# Two Helices on an Acidic Face: A Minibinder Against a Bacterial Dehydrogenase

## The starting design and how it sat

The target was a dehydrogenase from Gammaproteobacteria, possibly one domain of the full protein. Every structure and every binding outcome described here was computed, and none was measured; whether any of these designs truly binds is unknown.

Target sequence: MNDTEFHAEQMALLEAFNQRLQDYAAAPEGATLVELAQQFDALCANPETIMDDAPALVYRLLTIAPQFTEAFPRDLLWYLGQECLHFMPDEEIEMFTRLDEQRRAALGEGVEFNWLEARAAEKGLQ

The binder was a 63-residue minibinder that met the target with two helices.

Starting binder sequence: SEELRRTIRRYTMQIIETENEIYDLEQEGAEENAVEIRILQLYLKKLKYLLARTKRKLAEAEQ

Here is the predicted structure of the unmutated complex.
Amino acid sequence: MNDTEFHAEQMALLEAFNQRLQDYAAAPEGATLVELAQQFDALCANPETIMDDAPALVYRLLTIAPQFTEAFPRDLLWYLGQECLHFMPDEEIEMFTRLDEQRRAALGEGVEFNWLEARAAEKGLQ
Amino acid sequence: SEELRRTIRRYTMQIIETENEIYDLEQEGAEENAVEIRILQLYLKKLKYLLARTKRKLAEAEQ
């Protein structure tokens, strides 16, 4: 999986999370998150700036609404980087960094790399 | 803190390698490689963040 394909998969995870956030904010129990949900929707609509703006916005969301911490994809949290890394222990950061090194090595060798399978193998080896 | 120093060296080397990759892509064709260059620039930003974070941890450990 090349860098462009990997980026697109991470953006798909972000959009999927955005849909869940919109659904939550539309319900009465989510009314306090309507403003954040609007900012998140605007974030996803601006591909040119999404990677510059996403880390701070995600950091704010998880700080204000920590119940979303387990619902937010860990791969994406690592991929966004910056402030998002605050929510990740060193071991998890190092695991994703190793997985990405494996992905890049496989790309250089012309070998197929399955991120989800490799991630599952890392977790099973621990 | 020997492990932290090893991690700092690893991130430093990865930064250099990524900078070299960006340079090579720019020389090959900056316009046709613009998307890959942007993705690598974002990866470089993450590596610099990780390096700074690890350096802070080392400084705290050696207090």

On helix 1, the binder's Arg10 formed a salt bridge with the target's Glu101, and Gln14 hydrogen-bonded to the same residue. Helix 2 supplied most of the remaining contacts. Its Ile39 lay against the target's Asp3, Thr4 and His7, Leu42 against Met51, and Leu50 against Leu85 and Ile93. Lys46 and Tyr49 hydrogen-bonded to target backbone around Trp78 to Gln82, while Arg53 and Lys57 both paired with Asp90. One blemish was the binder's Glu36, which sat close to Asp3, a like charge.

## Helix 1 and the Asp90–Glu94 patch

The first step was T7R. Thr7, on the binder's helix 1, had no steady contact with the target. Under T7R, binding to the target was predicted to be better, and the variant became the incumbent. Arg7 lay against the target's Glu94, and the binder's Tyr11 gained a hydrogen bond to that residue. A positive side chain probably suited this acidic patch better than a small neutral one.

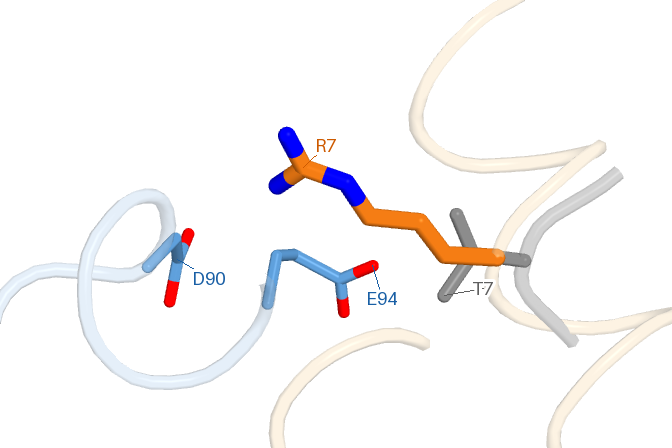
Close-up of T7R with the target's Asp90 and Glu94; the old side chain is gray, the new one orange and the target's residues blue. Each close-up shows one of several predicted models, with close polar atoms joined by dashes; the text counts only contacts that most of the models share.

Step 2 combined R7Q + R53Y. Arg7 rested on Glu94; Arg53, on helix 2, paired with Asp90 and hydrogen-bonded to the backbone of the target's Leu85 and Met88. I would call R7Q + R53Y a clear loser for predicted binding, by a large margin, and the incumbent stayed. Gln7 still touched Glu94, but Tyr53 kept only a hydrogen bond to Asp90. Two positive charges had left an acidic area, a likely cause, though the pair could not be separated here.

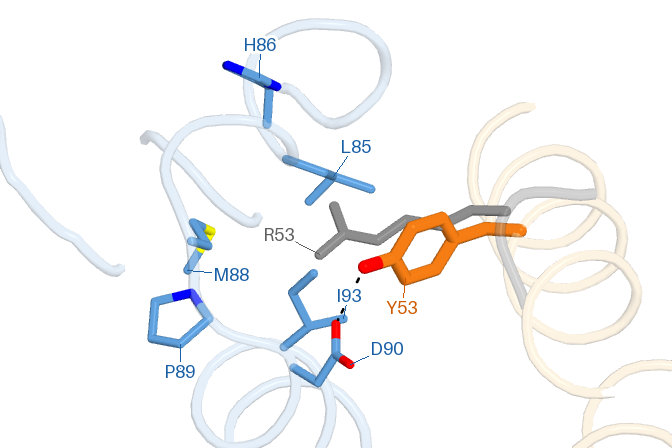
Close-up of R53Y with the target's Leu85, His86, Met88, Pro89, Asp90 and Ile93.

## The middle of both helices

Step 3 was K48Q, on helix 2, where Lys48 had no steady contact with the target. The K48Q variant was predicted to associate about as readily as the incumbent, which was kept. Gln48 made no steady contact either, so this position probably contributes little directly. The binder's Tyr43 no longer packed against the target's Arg104, with no visible cost.

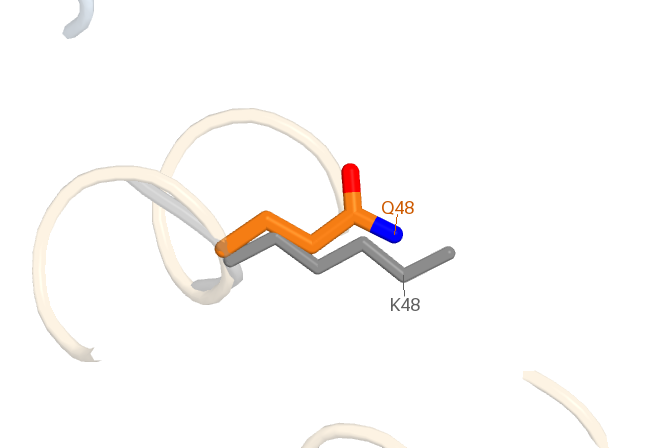
Close-up of K48Q, where no target residue is close enough to be drawn.

Step 4 joined Q14R + L42N. Gln14 hydrogen-bonded to the target's Glu101 from helix 1, and Leu42 packed on Met51 from helix 2. As a result of Q14R + L42N, predicted affinity increased, and the double variant became the incumbent. Arg14 formed a salt bridge with Glu101, Asn42 still packed on Met51, and the binder's Lys45 gained a salt bridge with Asp52. The added charge pairing may have helped, but the gain belongs to the pair.

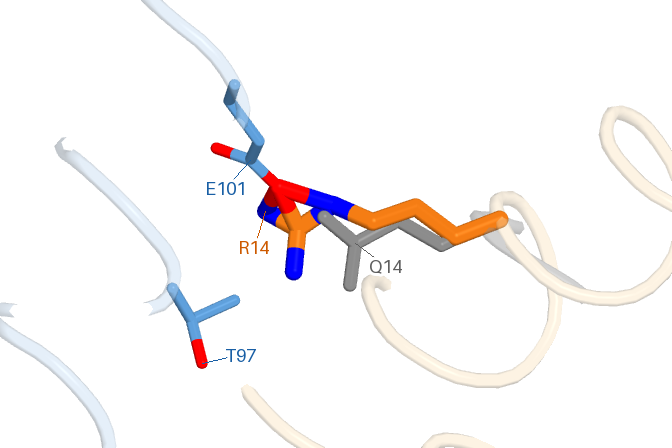
Close-up of Q14R with the target's Thr97 and Glu101.

## The two ends of helix 2

Step 5 was K57H, near the end of helix 2, where Lys57 packed on the target's Asp90 and formed a salt bridge with it. Predicted binding by the K57H variant resembled that of the incumbent, which stayed in place. His57 hydrogen-bonded to Asp90, so a polar partner for the acid remained, which may be why little changed.

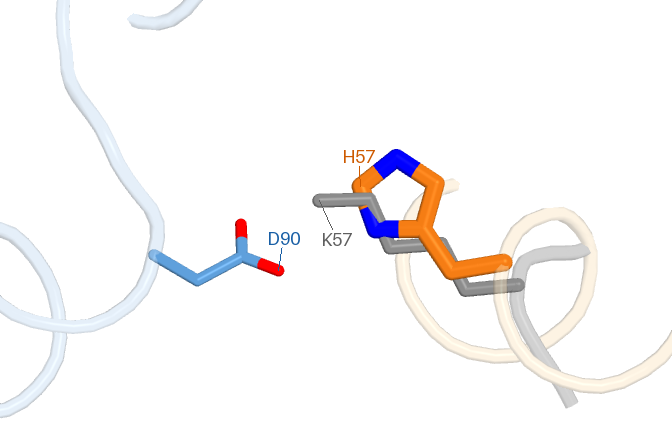
Close-up of K57H with the target's Asp90.

Step 6 was V35E, toward the start of helix 2, where Val35 only grazed the target's Thr4. Under V35E, binding to the target was predicted to be essentially unaffected, and the incumbent stood. Glu35 packed on Thr4, while the binder's Arg38 lost its hydrogen bond to the backbone of Glu48. The site appears to lie at the margin of the interface, where such exchanges matter little.

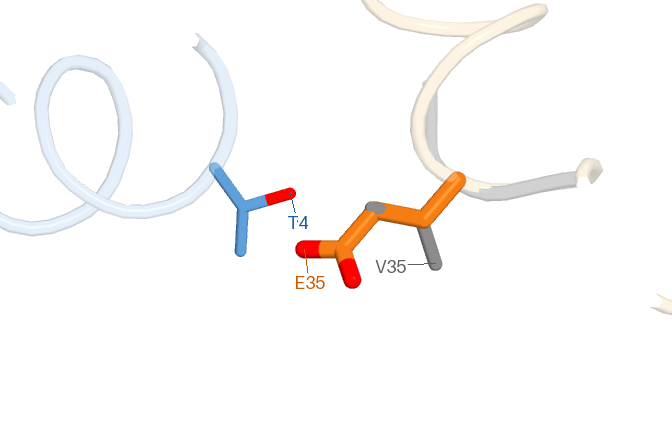
Close-up of V35E with the target's Thr4.

## The central face of helix 2

Step 7 was K45F. Lys45 formed a salt bridge with the target's Asp52 and packed on Gln82. I would call K45F a heavy loser for predicted binding; the incumbent stayed. Phe45 packed on Gln82 and Leu85, but the whole pose shifted, and the binder's Arg10 lost its salt bridge with Glu94. A bulky, uncharged ring cannot answer Asp52, which probably contributed.

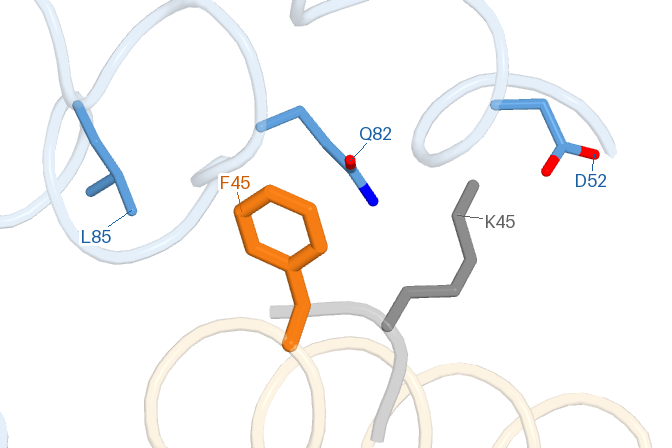
Close-up of K45F with the target's Asp52, Gln82 and Leu85.

Step 8 paired I39V + L40V. Ile39 packed on the target's Asp3 and His7, while Leu40 lightly touched Asp3 and Arg104. The I39V + L40V variant was predicted to associate far less readily than the incumbent, which was retained. Val39 reached only Asp3, and Val40 had no steady contact. Salt bridges from the binder's Arg7 to Asp90 and from Lys45 to Asp52 also disappeared. Smaller side chains probably filled this region less well, although the two effects remain joined.

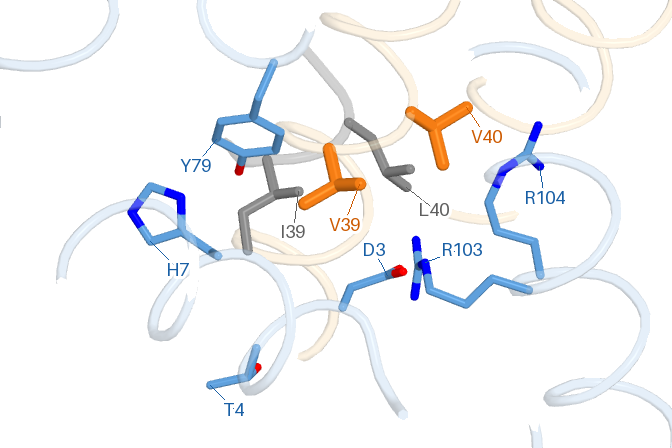
Close-up of I39V + L40V with the target's Asp3, Thr4, His7, Tyr79, Arg103 and Arg104.

## Helix 1 against Asp90, Glu94 and Glu101

Step 9 tried R7Q alone. In the incumbent, Arg7 now formed a salt bridge with the target's Asp90 and packed on Glu94. As a result of R7Q, predicted affinity decreased, and the incumbent was unchanged. Gln7 hydrogen-bonded to Glu94 but had no charge to offer Asp90, the likely weakness. The binder's Arg53 also lost its hydrogen bonds to the backbone of Leu85 and Met88.

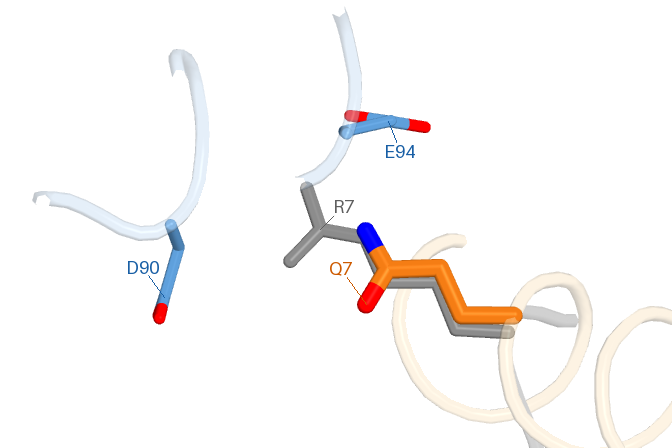
Close-up of R7Q with the target's Asp90 and Glu94.

Step 10 was R14H. Arg14 packed on the target's Glu101 and formed a salt bridge with it. Predicted binding by the R14H variant surpassed that of the incumbent, so His14 was carried forward. It still packed on Glu101, now with a hydrogen bond in place of the salt bridge. The listed contacts do not explain why this exchange should be an improvement.

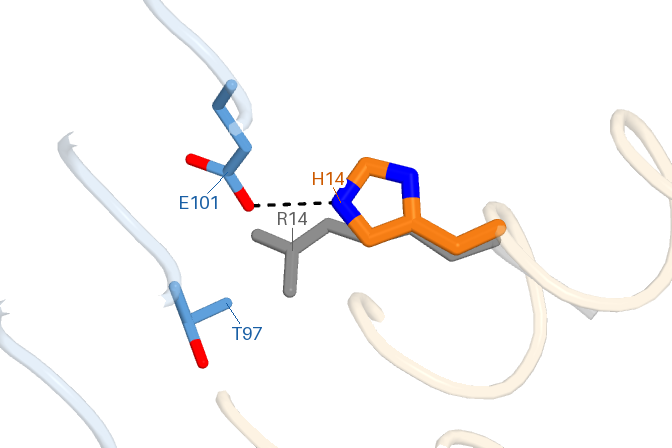
Close-up of R14H with the target's Thr97 and Glu101.

## From the Trp78 backbone to the acidic helix

Step 11 was K46R, on helix 2. Lys46 packed on the target's Trp78 and Gly81 and hydrogen-bonded to the backbone of Trp78. Under K46R, binding to the target was predicted to be about the same, and the incumbent remained. Arg46 kept the packing, hydrogen-bonded to the backbone of Tyr79 instead, and added a salt bridge with Asp100. Both side chains are long and positive, which may explain their near equivalence.

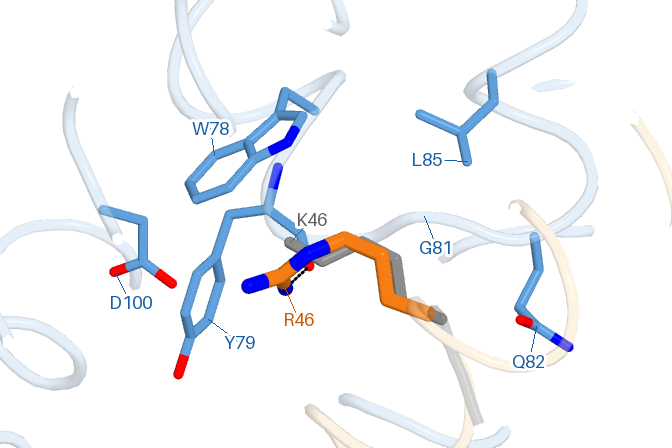
Close-up of K46R with the target's Trp78, Tyr79, Gly81, Gln82, Leu85 and Asp100.

Step 12 was R10A, on helix 1, where Arg10 formed salt bridges with both Glu94 and Glu101 of the target. I would call R10A a loser for predicted binding, and the incumbent stood. Ala10 made no steady contact, and the binder's Tyr11 lost its hydrogen bond to Glu94. Removing a charge shared by two acids is the probable reason.

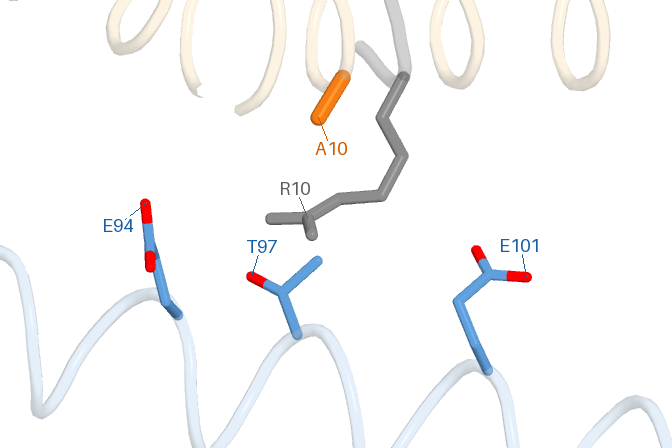
Close-up of R10A with the target's Glu94, Thr97 and Glu101.

Step 13 combined Y11F + Y49M. Tyr11 hydrogen-bonded to the target's Glu94, and Tyr49 packed on Gln82 and Leu85. The Y11F + Y49M variant was predicted to associate less readily than the incumbent, which was kept. Phe11 merely brushed Glu94 and Thr97, and Met49 held only Gln82. Loss of a polar group at 11 and of an aromatic ring at 49 may both have counted, but their shares are unknown.

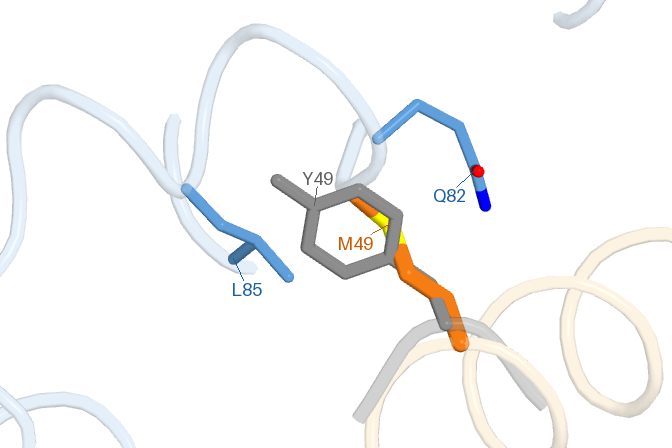
Close-up of Y49M with the target's Gln82 and Leu85.

## Helix 2 from Glu48 to Asp90

Step 14 was R38Q. Arg38 formed a salt bridge with the target's Asp52 and hydrogen-bonded to the backbone of Glu48. As a result of R38Q, predicted affinity more or less held, and the incumbent stayed. Gln38 had no steady contact at all. The lost contacts would suggest a penalty; perhaps Lys45, which also paired with Asp52, made Arg38 partly redundant.

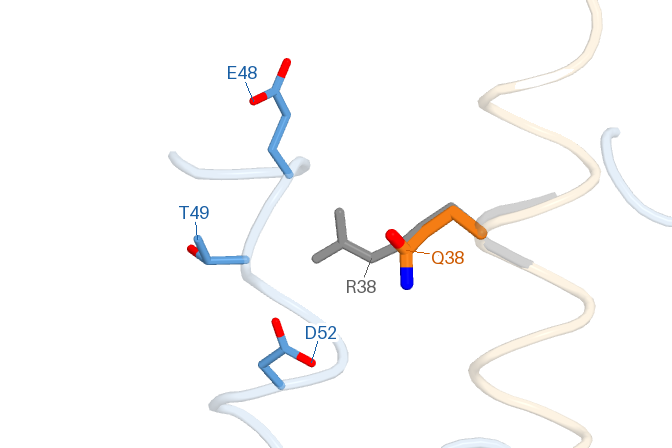
Close-up of R38Q with the target's Glu48, Thr49 and Asp52.

Step 15 joined L50R + R53K. Leu50 packed on the target's Leu85 and Ile93; Arg53 paired with Asp90 and hydrogen-bonded to the backbone of Leu85 and Met88. Predicted binding by the L50R + R53K variant trailed that of the incumbent by a wide margin, so neither substitution was adopted. Arg50 gained salt bridges with Asp90 and Glu94 but gave up Leu85, while Lys53 kept only its pairing with Asp90. New charge probably did not repay the lost nonpolar and backbone contacts, though the pair hides which loss mattered more.

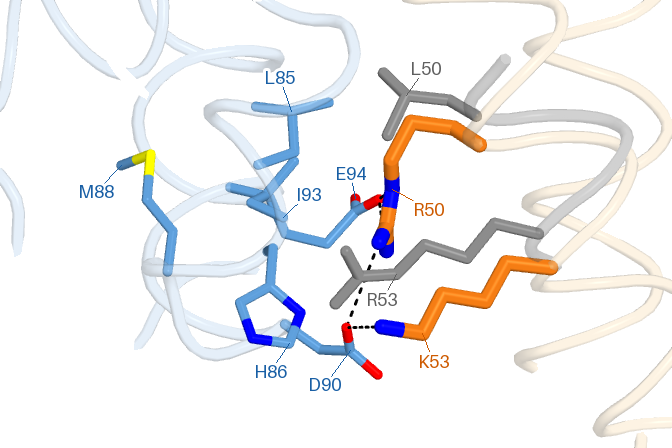
Close-up of L50R + R53K with the target's Leu85, His86, Met88, Asp90, Ile93 and Glu94.

Step 16 returned to an earlier pair of positions with I39H + L40R. Ile39 packed on the target's Asp3 and His7, and Leu40 lightly touched Asp3 and Arg104. Under I39H + L40R, binding to the target was predicted to be roughly unaffected, and the incumbent remained. His39 packed on Asp3, Thr4 and His7 and hydrogen-bonded to Thr4; Arg40 only grazed Asp3. A larger, polar side chain at 39 perhaps covered the area that valine had not.

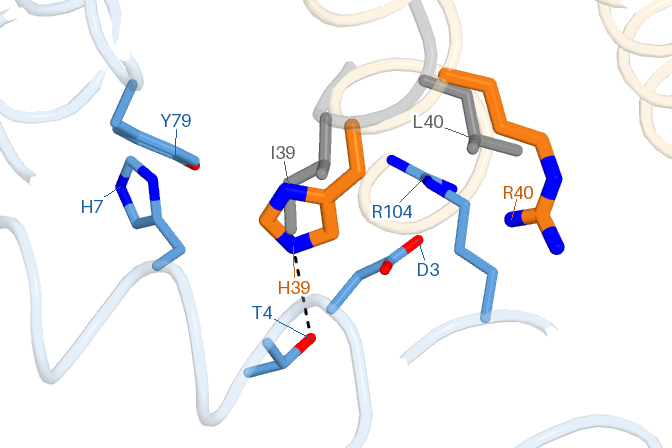
Close-up of I39H + L40R with the target's Asp3, Thr4, His7, Tyr79 and Arg104.

Step 17 paired K46A + Y49H. Lys46 packed on the target's Trp78 and Gly81 and hydrogen-bonded to the backbone of Trp78, while Tyr49 packed on Gln82 and Leu85. I would call K46A + Y49H a severe loser for predicted binding, and the incumbent was left unchanged. The prediction settled on no trustworthy arrangement, so new contacts cannot be read. Losing a long positive side chain and a large aromatic one together plausibly weakened the anchor.

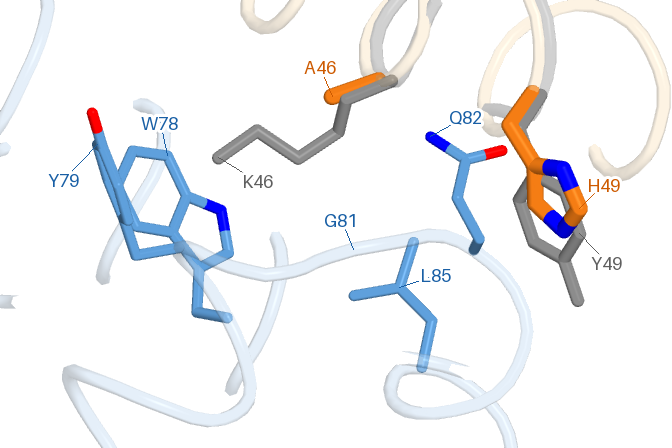
Close-up of K46A + Y49H, laid onto the earlier design's pose, with the target's Trp78, Tyr79, Gly81, Gln82 and Leu85.

## The finished complex

The best design overall was the R14H variant from step 10. It differed from the start by T7R, Q14H and L42N, and was predicted to bind far better, with a confidently modelled interface.

Final binder sequence: SEELRRRIRRYTMHIIETENEIYDLEQEGAEENAVEIRILQNYLKKLKYLLARTKRKLAEAEQ

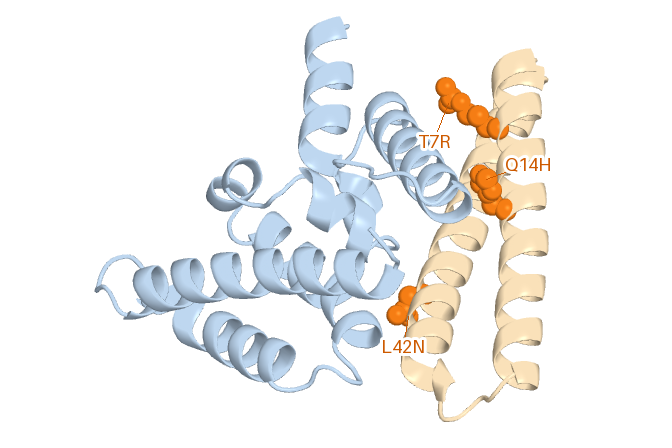
The whole final complex, with the target pale blue, the binder pale orange and the side chains that differ from the start shown as orange spheres.

## What this target wants from a binder

The predictions favor positive side chains facing the target's Asp90, Glu94 and Glu101. Arginine at 7 was preferred to threonine and glutamine, and arginine at 10 to alanine. Position 14 favored histidine over arginine, a reminder that more charge is not always better. At 57, lysine and histidine looked interchangeable.

On helix 2, lysine at 45 was strongly preferred to phenylalanine beside Asp52 and Gln82. Position 46 accepted lysine or arginine; alanine there was tried only alongside a change at 49. Tyrosine at 49, leucine at 50 and arginine at 53 are prudent choices, but each was replaced only within pairs, so its individual weight is unproven. Position 39 seems to want a side chain that covers Asp3 and His7, as isoleucine or histidine did; valine fared badly, though always with a second change at 40.

Positions 35, 38 and 48 tolerated the single substitutions tried and offer room for other needs. The value of asparagine at 42 and tyrosine at 11 remains unresolved. Above all, the predictions advise against trading away the positive charges at 7, 10 and 45, and against assuming that a new salt bridge will make up for lost packing.